# Mutating an antibody Fv against a Pam3 plug gp18 domain protein

The target was a cyanophage baseplate Pam3 plug gp18 domain-containing protein from Vibrionaceae.

Target sequence, possibly one domain of the protein: MKVKFSFNTYYSETRVSVTLDSVGYDIELIWLDVEELWIASVYQNGRAVTEGRVVVVDMDLFGNIPNVGKLTFEGEKPNRNNIGVDCFLFYYEVSNV

Starting Fv, with VH and VL each numbered sequentially: VH: EVQLVESGGGLVQPGGSLRLSCAASEFTISDYSMSWVRQAPGKGLEWVSVIKQNGDTYYADSVKGRFTISRDNSKNTLYLQMNSLRAEDTGVYYCARTHLGRLEYWGQGTLVTVSS VL: DIQMTQSPSSLSASVGDRVTITCQASQDIGDFLNWYQQKPGKAPKLLIFDATKLHTGVPSRFSASGSGTDFTFTISSLQPEDIATYYCHQDGTYVDTFGQGTRLEIK

Predicted starting complex, target first:
Amino acid sequence: MKVKFSFNTYYSETRVSVTLDSVGYDIELIWLDVEELWIASVYQNGRAVTEGRVVVVDMDLFGNIPNVGKLTFEGEKPNRNNIGVDCFLFYYEVSNV
Amino acid sequence: EVQLVESGGGLVQPGGSLRLSCAASEFTISDYSMSWVRQAPGKGLEWVSVIKQNGDTYYADSVKGRFTISRDNSKNTLYLQMNSLRAEDTGVYYCARTHLGRLEYWGQGTLVTVSS
Amino acid sequence: DIQMTQSPSSLSASVGDRVTITCQASQDIGDFLNWYQQKPGKAPKLLIFDATKLHTGVPSRFSASGSGTDFTFTISSLQPEDIATYYCHQDGTYVDTFGQGTRLEIK
């Protein structure tokens, strides 16, 4: 099942705490003005799961982690103003075999 | 305007193979998810497959292992390779551009008939 | 896979009638539900997305409601050009499914 997340992107740095498959994570988005792109970082209990990932559609932020679901942005190409408008972060629960 | 034009349909015997094409215009195919949906004569819509913007692919159980979705970005064209065709694969095959899971733009369809 | 069951399978109504079609999901799909119209001999057309939102250019007589497992599609005042088959479609997983369709005719 797919879950959609909201961020308050009024600020150029924003963070949400979420529970994904009963595990807690913090997800951080930072807009880089000069590069004109978002970067995403994910933390579990204060430890980085991944850091500083350029936000690209369909990139799995959990791609280097076995046995977890997929955490991806989908929609239009991300820009400063469209996160939560026509580009959304989704989590796809682990598929059962 | 966005246009999707399917081709490659035709008559094929059971066990045969066929490759469908979907030529896209007015947008870059690699910037979107692209889907195939089919419809047997007089029946409802059946989702077949998607290729995500990043290239990941997913299939309905009814076609998994027999059909392969792919794209050629240099030709701006989506493909569906259909192998081991069965009579129940008969129908009109539509390609569609997907946005946030919804099928916003559809082609006209191409007819595939699987019969002896 | 998630099963989508539409009711009724077919429907006859008069111009000006209010028409209601329902769709039930076999599990909670949130608001990941879309509605399509397919006129005879044509490709389907997106009408409603995210369970309730009208796609651009769709007449305001079309509306939809629901979330979770139970969804409703409504035409407030049926017009002759609304002769079509209507489908619900879930996109809450990587593998999509359609309802079986509801064929709408004008009396």
């Amino acid at each position: 099942m797919k879950v959609k997340f909201s961020f308050n992107t009024y600020y150029s740095e924003t963070r949400v705490s979420v529970t994904l498959d009963s595990v807690g994570y913090d997800i951080e988005l930072i807009w880089l003005d000069v590069e004109e792109l978002w970067i995403a970082s994910v933390y579990q209990n204060g430890r980085a799961v991944t850091e500083g990932r350029v936000v690209v559609v369909d990139m799995d932020l959990f791609g280097n982690i076995p046995n977890v679901g997929k955490l991806t942005f989908e929609g239009e190409k991300p820009n400063r103003n469209n996160i939560g408008v026509d580009c959304f972060l989704f989590y796809y629960e682990v598929s059962n075999v | 305007e966005v246009q999707l034009v399917e081709s490659g349909g035709g008559l094929v015997q059971p066990g045969g193979s066929l490759r469908l094409s979907c030529a896209a215009s007015e947008f870059t195919i690699s910037d979107y998810s692209m889907s195939w949906v089919r419809q047997a004569p007089g029946k409802g819509l059946e989702w077949v497959s998607v290729i995500k913007q990043n290239g990941d692919t997913y299939y309905a159980d009814s076609v998994k292992g027999r059909f392969t979705i792919s794209r050629d970005n240099s030709k701006n064209t989506l493909y569906l390779q259909m192998n081991s065709l069965r009579a129940e694969d008969t129908g009109v095959y539509y390609c569609a551009r997907t946005h946030l899971g919804r099928l916003e733009y559809w082609g006209q369809g191409t007819l595939v008939t699987v019969s002896s | 896979d998630i099963q989508m069951t539409q009711s009724p399978s077919s429907l006859s109504a008069s111009v000006g009638d209010r028409v209601t079609i329902t769709c039930q999901a076999s599990q909670d799909i949130g608001d990941f539900l879309n509605w399509y119209q397919q006129k005879p001999g044509k490709a389907p057309k997106l009408l409603i997305f995210d369970a309730t939102k009208l796609h651009t250019g769709v007449p305001s007589r079309f509306s939809a409601s629901g979330s979770g497992t139970d969804f409703t599609f409504t035409i407030s005042s049926l017009q002759p050009e609304d002769i079509a088959t209507y489908y619900c479609h879930q996109d809450g997983t990587y593998v999509d499914t359609f309802g079986q369709g509801t064929r709408l005719e004008i009396k």

All structures, and all judgments of whether a mutation raised, lowered or preserved binding, were computed rather than measured.

## Trial 1: VH N54F

VH N54F left computed binding about the same, so the starting design remained the template, the best design so far and the basis for the next mutation. In CDR-H2, the asparagine had rested against target D58 and hydrogen-bonded to it. Phenylalanine lost those bonds but spread across target V56, D58 and M59, while VH S33 gained a hydrogen bond to D58. The broader packing may have offset the lost polar contacts.

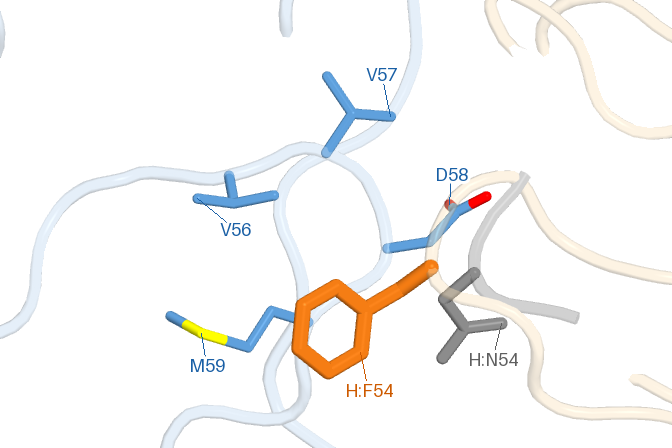
VH N54F beside target V56, V57, D58 and M59, with the old side chain gray, the new one orange and target residues blue. These views use one predicted model apiece and draw its polar contacts as dashes; the description keeps to bonds found in a majority of the models.

## Trial 2: VH L100K

With VH L100K, computed binding went down sharply. This CDR-H3 leucine had nestled against target E74, G75, D86, F88 and F90, whereas the lysine variant could not be placed reliably on the target. The two acids might seem to invite a lysine, but the result suggested that nonpolar contact with the two phenylalanines mattered more. The template kept its leucine.

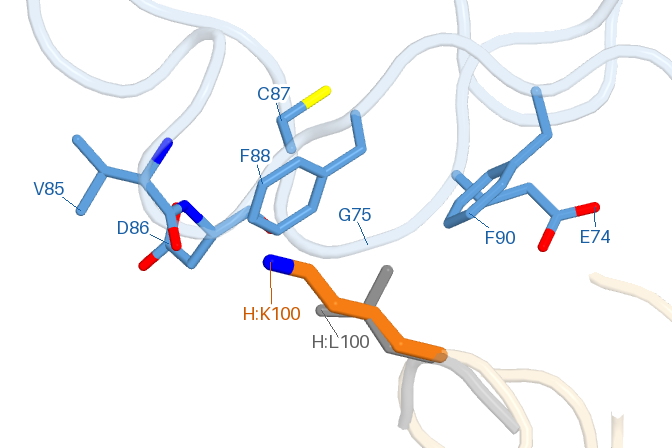
VH L100K laid onto the earlier design's pose, near target E74, G75, D86, F88 and F90.

## Trial 3: VH K52W and VH H99L

The variant with VH K52W and VH H99L was predicted to bind more tightly and became the template. In CDR-H2, lysine had touched target D58 and formed a salt bridge with E74. Tryptophan gave up that bridge and lay against target D58, K70 and Y92. In CDR-H3, leucine covered target G75 and E76 as histidine had, but with a nonpolar surface. Because the mutations came together, this trial could not credit either alone.

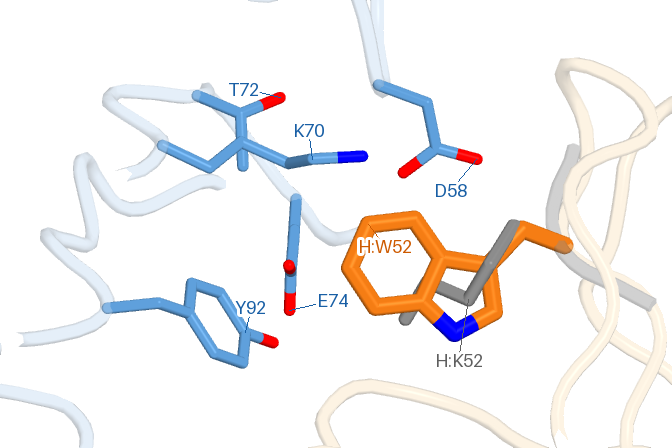
VH K52W with target D58, K70, T72, E74 and Y92.

## Trial 4: VH Y32K

VH Y32K was predicted to improve binding and was carried forward. The CDR-H1 tyrosine had hydrogen-bonded to E76, in a target loop, and lysine replaced that bond with a salt bridge. Giving the carboxylate an oppositely charged partner probably accounted for the gain, which came even though VL I29 lost contact with target M1.

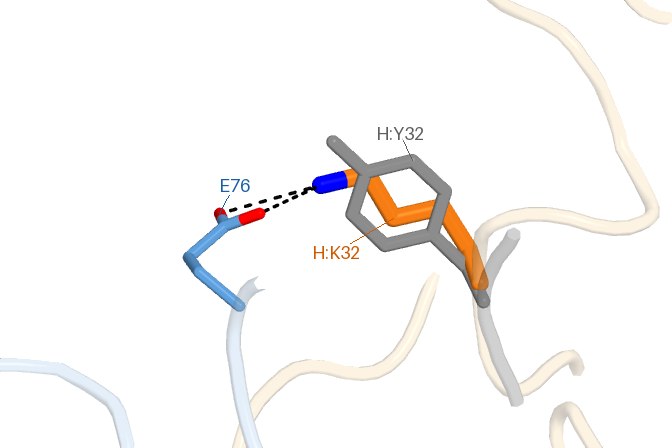
VH Y32K next to target E76.

## Trial 5: VL D91H

Computed binding held roughly steady with VL D91H, and the template was unchanged. The backbone at this CDR-L3 position hydrogen-bonded to target K2 both before and after the mutation. Histidine added a side-chain hydrogen bond to the same lysine, to no evident benefit. Such a bond often does little more than replace one previously made with water.

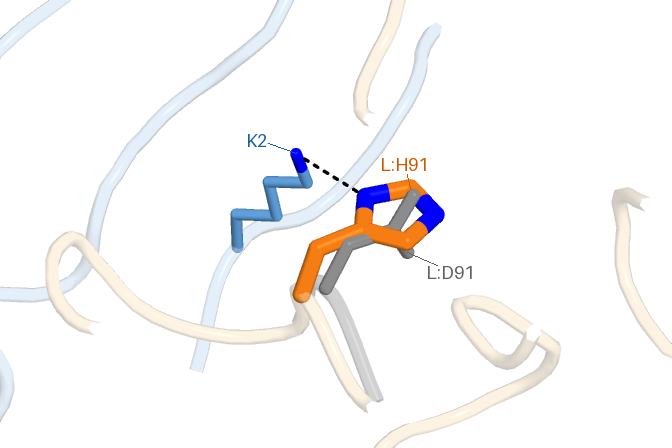
VL D91H next to target K2.

## Trial 6: VL T93I

VL T93I was predicted to impair binding severely and was dropped. The CDR-L3 threonine had leaned on target M1, but with isoleucine no trustworthy bound arrangement emerged. Both residues are beta-branched, and the swap removes a hydroxyl and adds a little bulk. The threonine's modest contact with the target did not explain so large a loss.

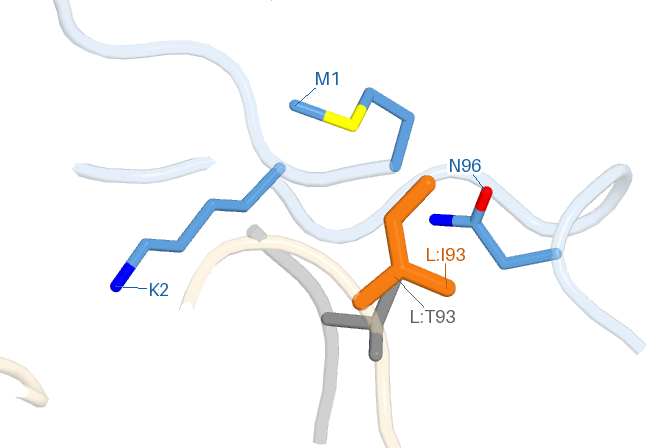
VL T93I superimposed on the earlier design's pose, with target M1, K2 and N96.

## Trial 7: VH W52K

The reversion VH W52K made little difference to computed binding, so tryptophan stayed in the template. Lysine lost the packing against target K70 and Y92 but formed salt bridges with D58 and E74. VH Q53 also gained a hydrogen bond to the backbone of target G75, and VL I29 returned to target M1.

In this setting, charge pairing and aromatic packing appeared to be worth about the same. That hinted that VH H99L had supplied much of the gain in trial 3, although VH Y32K had since changed the background.

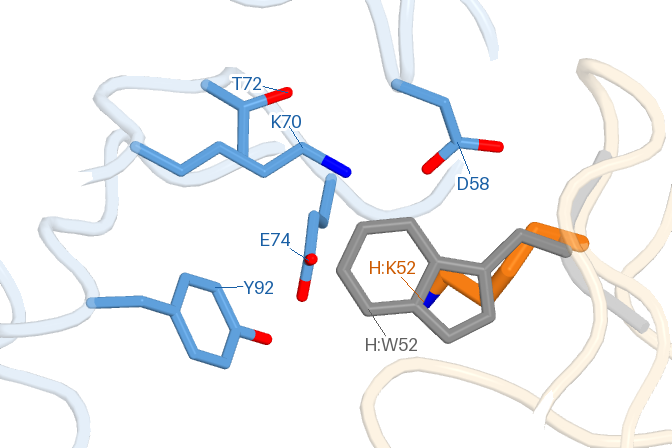
VH W52K among target D58, K70, T72, E74 and Y92.

## Trial 8: VL F32W

The VL F32W variant was predicted to bind more weakly and was not kept. In CDR-L1, phenylalanine had sat against target M1, K2 and F90. Tryptophan exchanged M1 for target K4 and added a hydrogen bond to the K2 backbone. Elsewhere, VL I29 regained target M1, while VH L100 lost target D86. The larger ring may have disturbed the fit around target F90, which it shared with VH L100, by more than the new bond could repay.

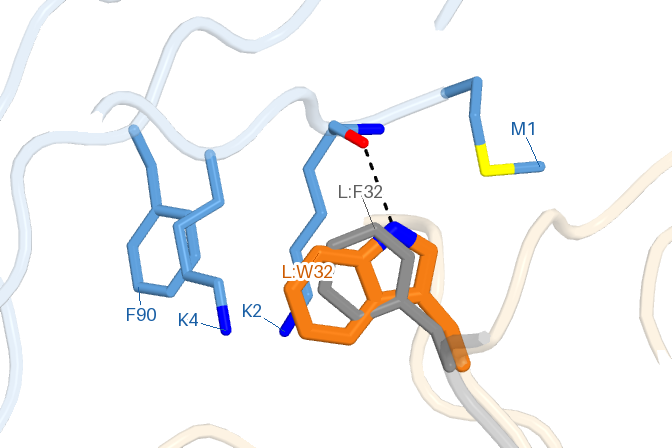
VL F32W with target M1, K2, K4 and F90.

## Trial 9: VH S33R

Computed binding went up with VH S33R, which joined the template. The CDR-H1 serine had made no lasting contact with the target. Arginine reached target D58 and E74, lay against both, formed salt bridges with both and hydrogen-bonded to target Y92. Its length and its broad, positively charged guanidinium group probably suited the gap between the two acids.

Other contacts shifted too. VH Q53 settled against target D58, VL I29 regained target M1, and VL D91 formed a salt bridge with target K2. VH N54 lost its backbone hydrogen bond to target D58, and VH Y58 lost its hydrogen bond to target K70.

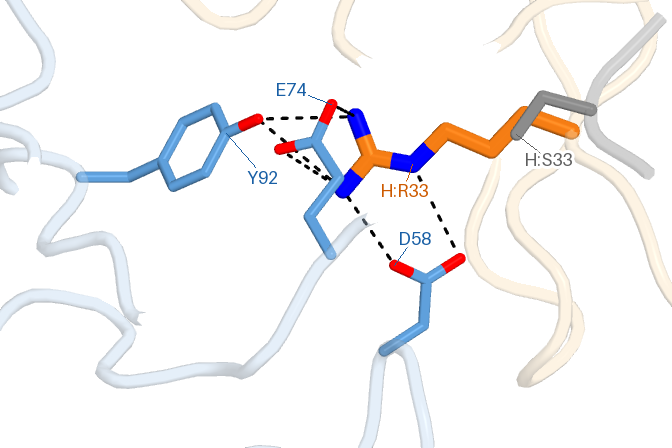
VH S33R with target D58, E74 and Y92.

## Trial 10: VL D28I

VL D28I had no appreciable effect on predicted binding and was not adopted. At this CDR-L1 position, aspartate and isoleucine alike only grazed target M1. The side chain apparently lay too far toward the rim of the interface for its charge or hydrophobicity to matter much.

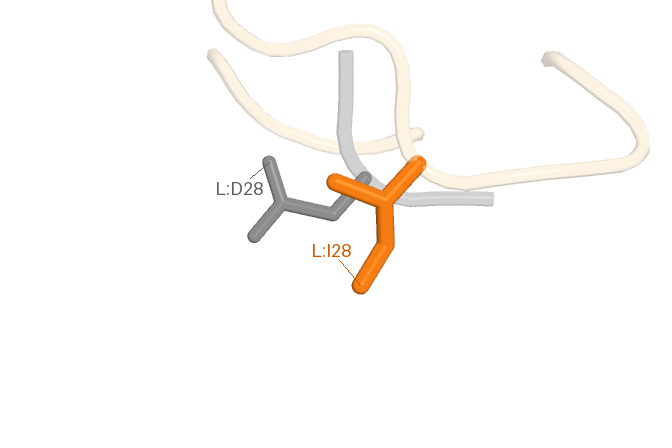
VL D28I, with no target residue close enough to be drawn.

## Trial 11: VH W52K

VH W52K, now made alongside VH R33, was predicted to impair binding, and the template kept tryptophan. Lysine again traded packing against target K70 and Y92 for a salt bridge with E74, but it also sat near the like charge of target K70. VH R33 lost its packing against target D58 and E74 and its hydrogen bond to Y92, and came close to target K2. New hydrogen bonds from VH Q53 and N54 did not make up the difference.

The same mutation had been neutral in trial 7. With arginine already serving both acids, a second positive charge probably competed for them, whereas tryptophan may have helped hold the arginine in place.

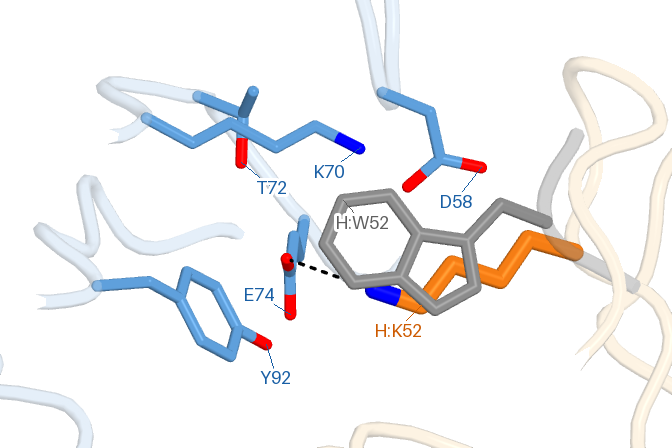
VH W52K shown with target D58, K70, T72, E74 and Y92.

## Trial 12: VL T93F

With VL T93F, the Fv was predicted to bind about as tightly as the template, which stayed as it was. Threonine had only brushed target M1 and Y92 in this background, while phenylalanine made fuller contact with M1 and reached target N96. VL Y94 also engaged N96, and VL F32 replaced VL I29 against M1, but the salt bridge from VL D91 to target K2 was lost. These changes seemed to cancel. Tolerance of a large ring argued against bulk or hydroxyl loss alone as the explanation for trial 6, though the templates differed.

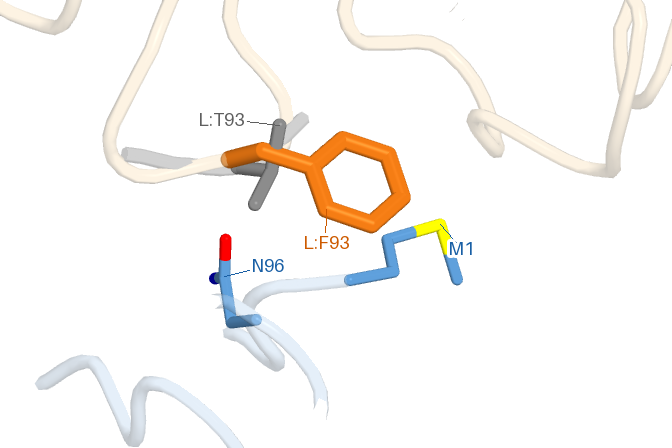
VL T93F beside target M1 and N96.

## Trial 13: VH Y58I and VH L100P

Together, VH Y58I and VH L100P sent computed binding steeply down, and neither was kept. The CDR-H2 tyrosine had rested on target V97, while isoleucine found no stable partner. Proline in CDR-H3 retained only target G75, losing E74, D86, F88 and F90. VL K53 also ended up near the like charge of target K4. Given trial 2, loss of the leucine was the likelier cause, and proline may also have distorted the loop, but the two mutations were not separated.

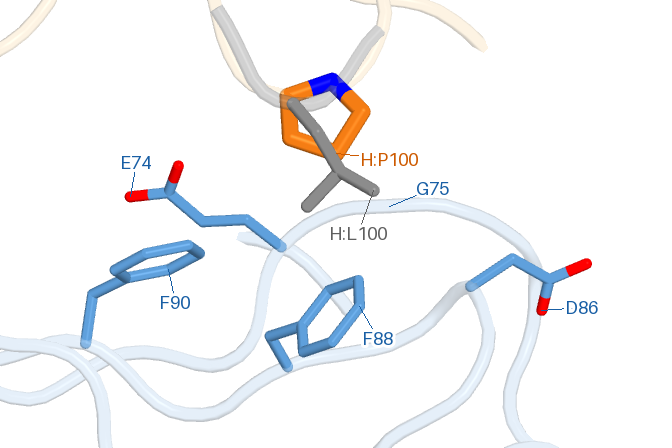
VH L100P with target E74, G75, D86, F88 and F90.

## Trial 14: VH W52Y

Computed binding went down with VH W52Y, so tryptophan was retained. Tyrosine still touched target D58 but no longer covered K70 or Y92. VH R33 lost its packing against both acids and its salt bridge with target D58, and approached target K2. Because an uncharged residue unsettled the arginine much as lysine had, charge competition was unlikely to be the whole explanation for trial 11. Both results suggested that the larger indole ring supported the arginine's position.

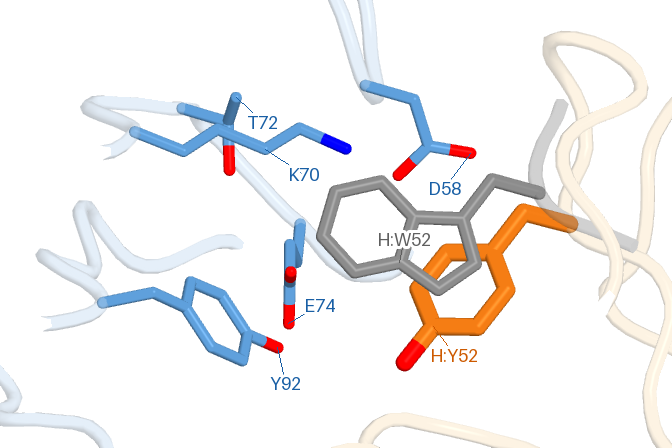
VH W52Y among target D58, K70, T72, E74 and Y92.

## Trial 15: VL I29F

Predicted binding was essentially unchanged by VL I29F, and the template kept isoleucine. That CDR-L1 residue had packed against target M1, which phenylalanine only skimmed, and VL K53 moved close to target K4. The contact with M1 had come and gone in earlier trials without tracking the outcome, so it probably contributed little.

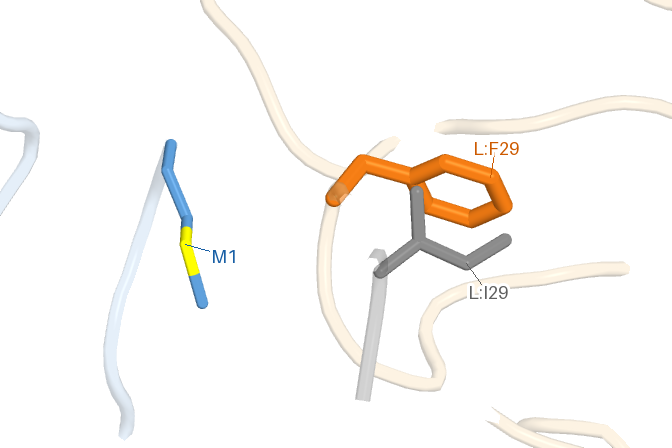
VL I29F next to target M1.

## Trial 16: VH Q53L

VH Q53L left computed binding about where it was and was not carried forward. Like the CDR-H2 glutamine it replaced, leucine lay against target V57 and D58 and hydrogen-bonded to D58 through its backbone. Neither interaction required the side-chain amide, which probably explained the tolerance.

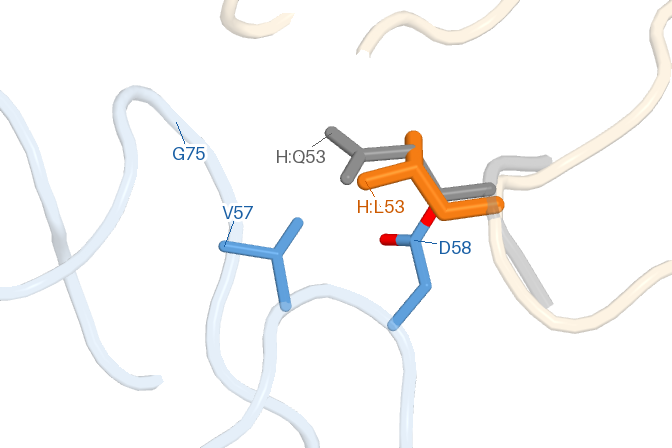
VH Q53L with target V57, D58 and G75.

## The final design and what the predictions favor

The best design was the template from trial 9, carrying VH Y32K, S33R, K52W and H99L with VL unchanged. It was predicted to bind far more tightly than the starting Fv, and its interface was modelled with confidence.

Final sequence: VH: EVQLVESGGGLVQPGGSLRLSCAASEFTISDKRMSWVRQAPGKGLEWVSVIWQNGDTYYADSVKGRFTISRDNSKNTLYLQMNSLRAEDTGVYYCARTLLGRLEYWGQGTLVTVSS VL: DIQMTQSPSSLSASVGDRVTITCQASQDIGDFLNWYQQKPGKAPKLLIFDATKLHTGVPSRFSASGSGTDFTFTISSLQPEDIATYYCHQDGTYVDTFGQGTRLEIK

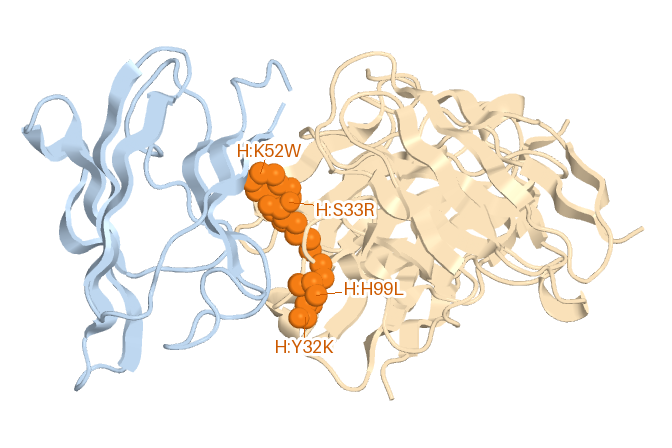
The whole final complex, with the target pale blue, the binder pale orange and side chains that differ from the start as orange spheres.

The predictions favor positive side chains directed at the target's acids, with lysine at VH 32 for E76 and arginine at VH 33 for D58 and E74. Beside that arginine they favor tryptophan at VH 52, covering target K70 and Y92. In CDR-H3 they favor leucine at VH 100 against target F88 and F90 and, less certainly, leucine at VH 99 over target G75 and E76.

The modelled interface also draws on VH D56 pairing with target K70, VL F32 against target K2 and F90, VL Y94 against target K70 and Y92, and backbone hydrogen bonds from VL D91 and G92 to target K2. VH 53 and 54 and VL 28, 29 and 91 each tolerated the one replacement tried, without a predicted gain.

The changes to avoid, by these predictions, are lysine and probably proline at VH 100, tryptophan at VL 32, isoleucine at VL 93, and lysine or tyrosine at VH 52 once VH R33 is present.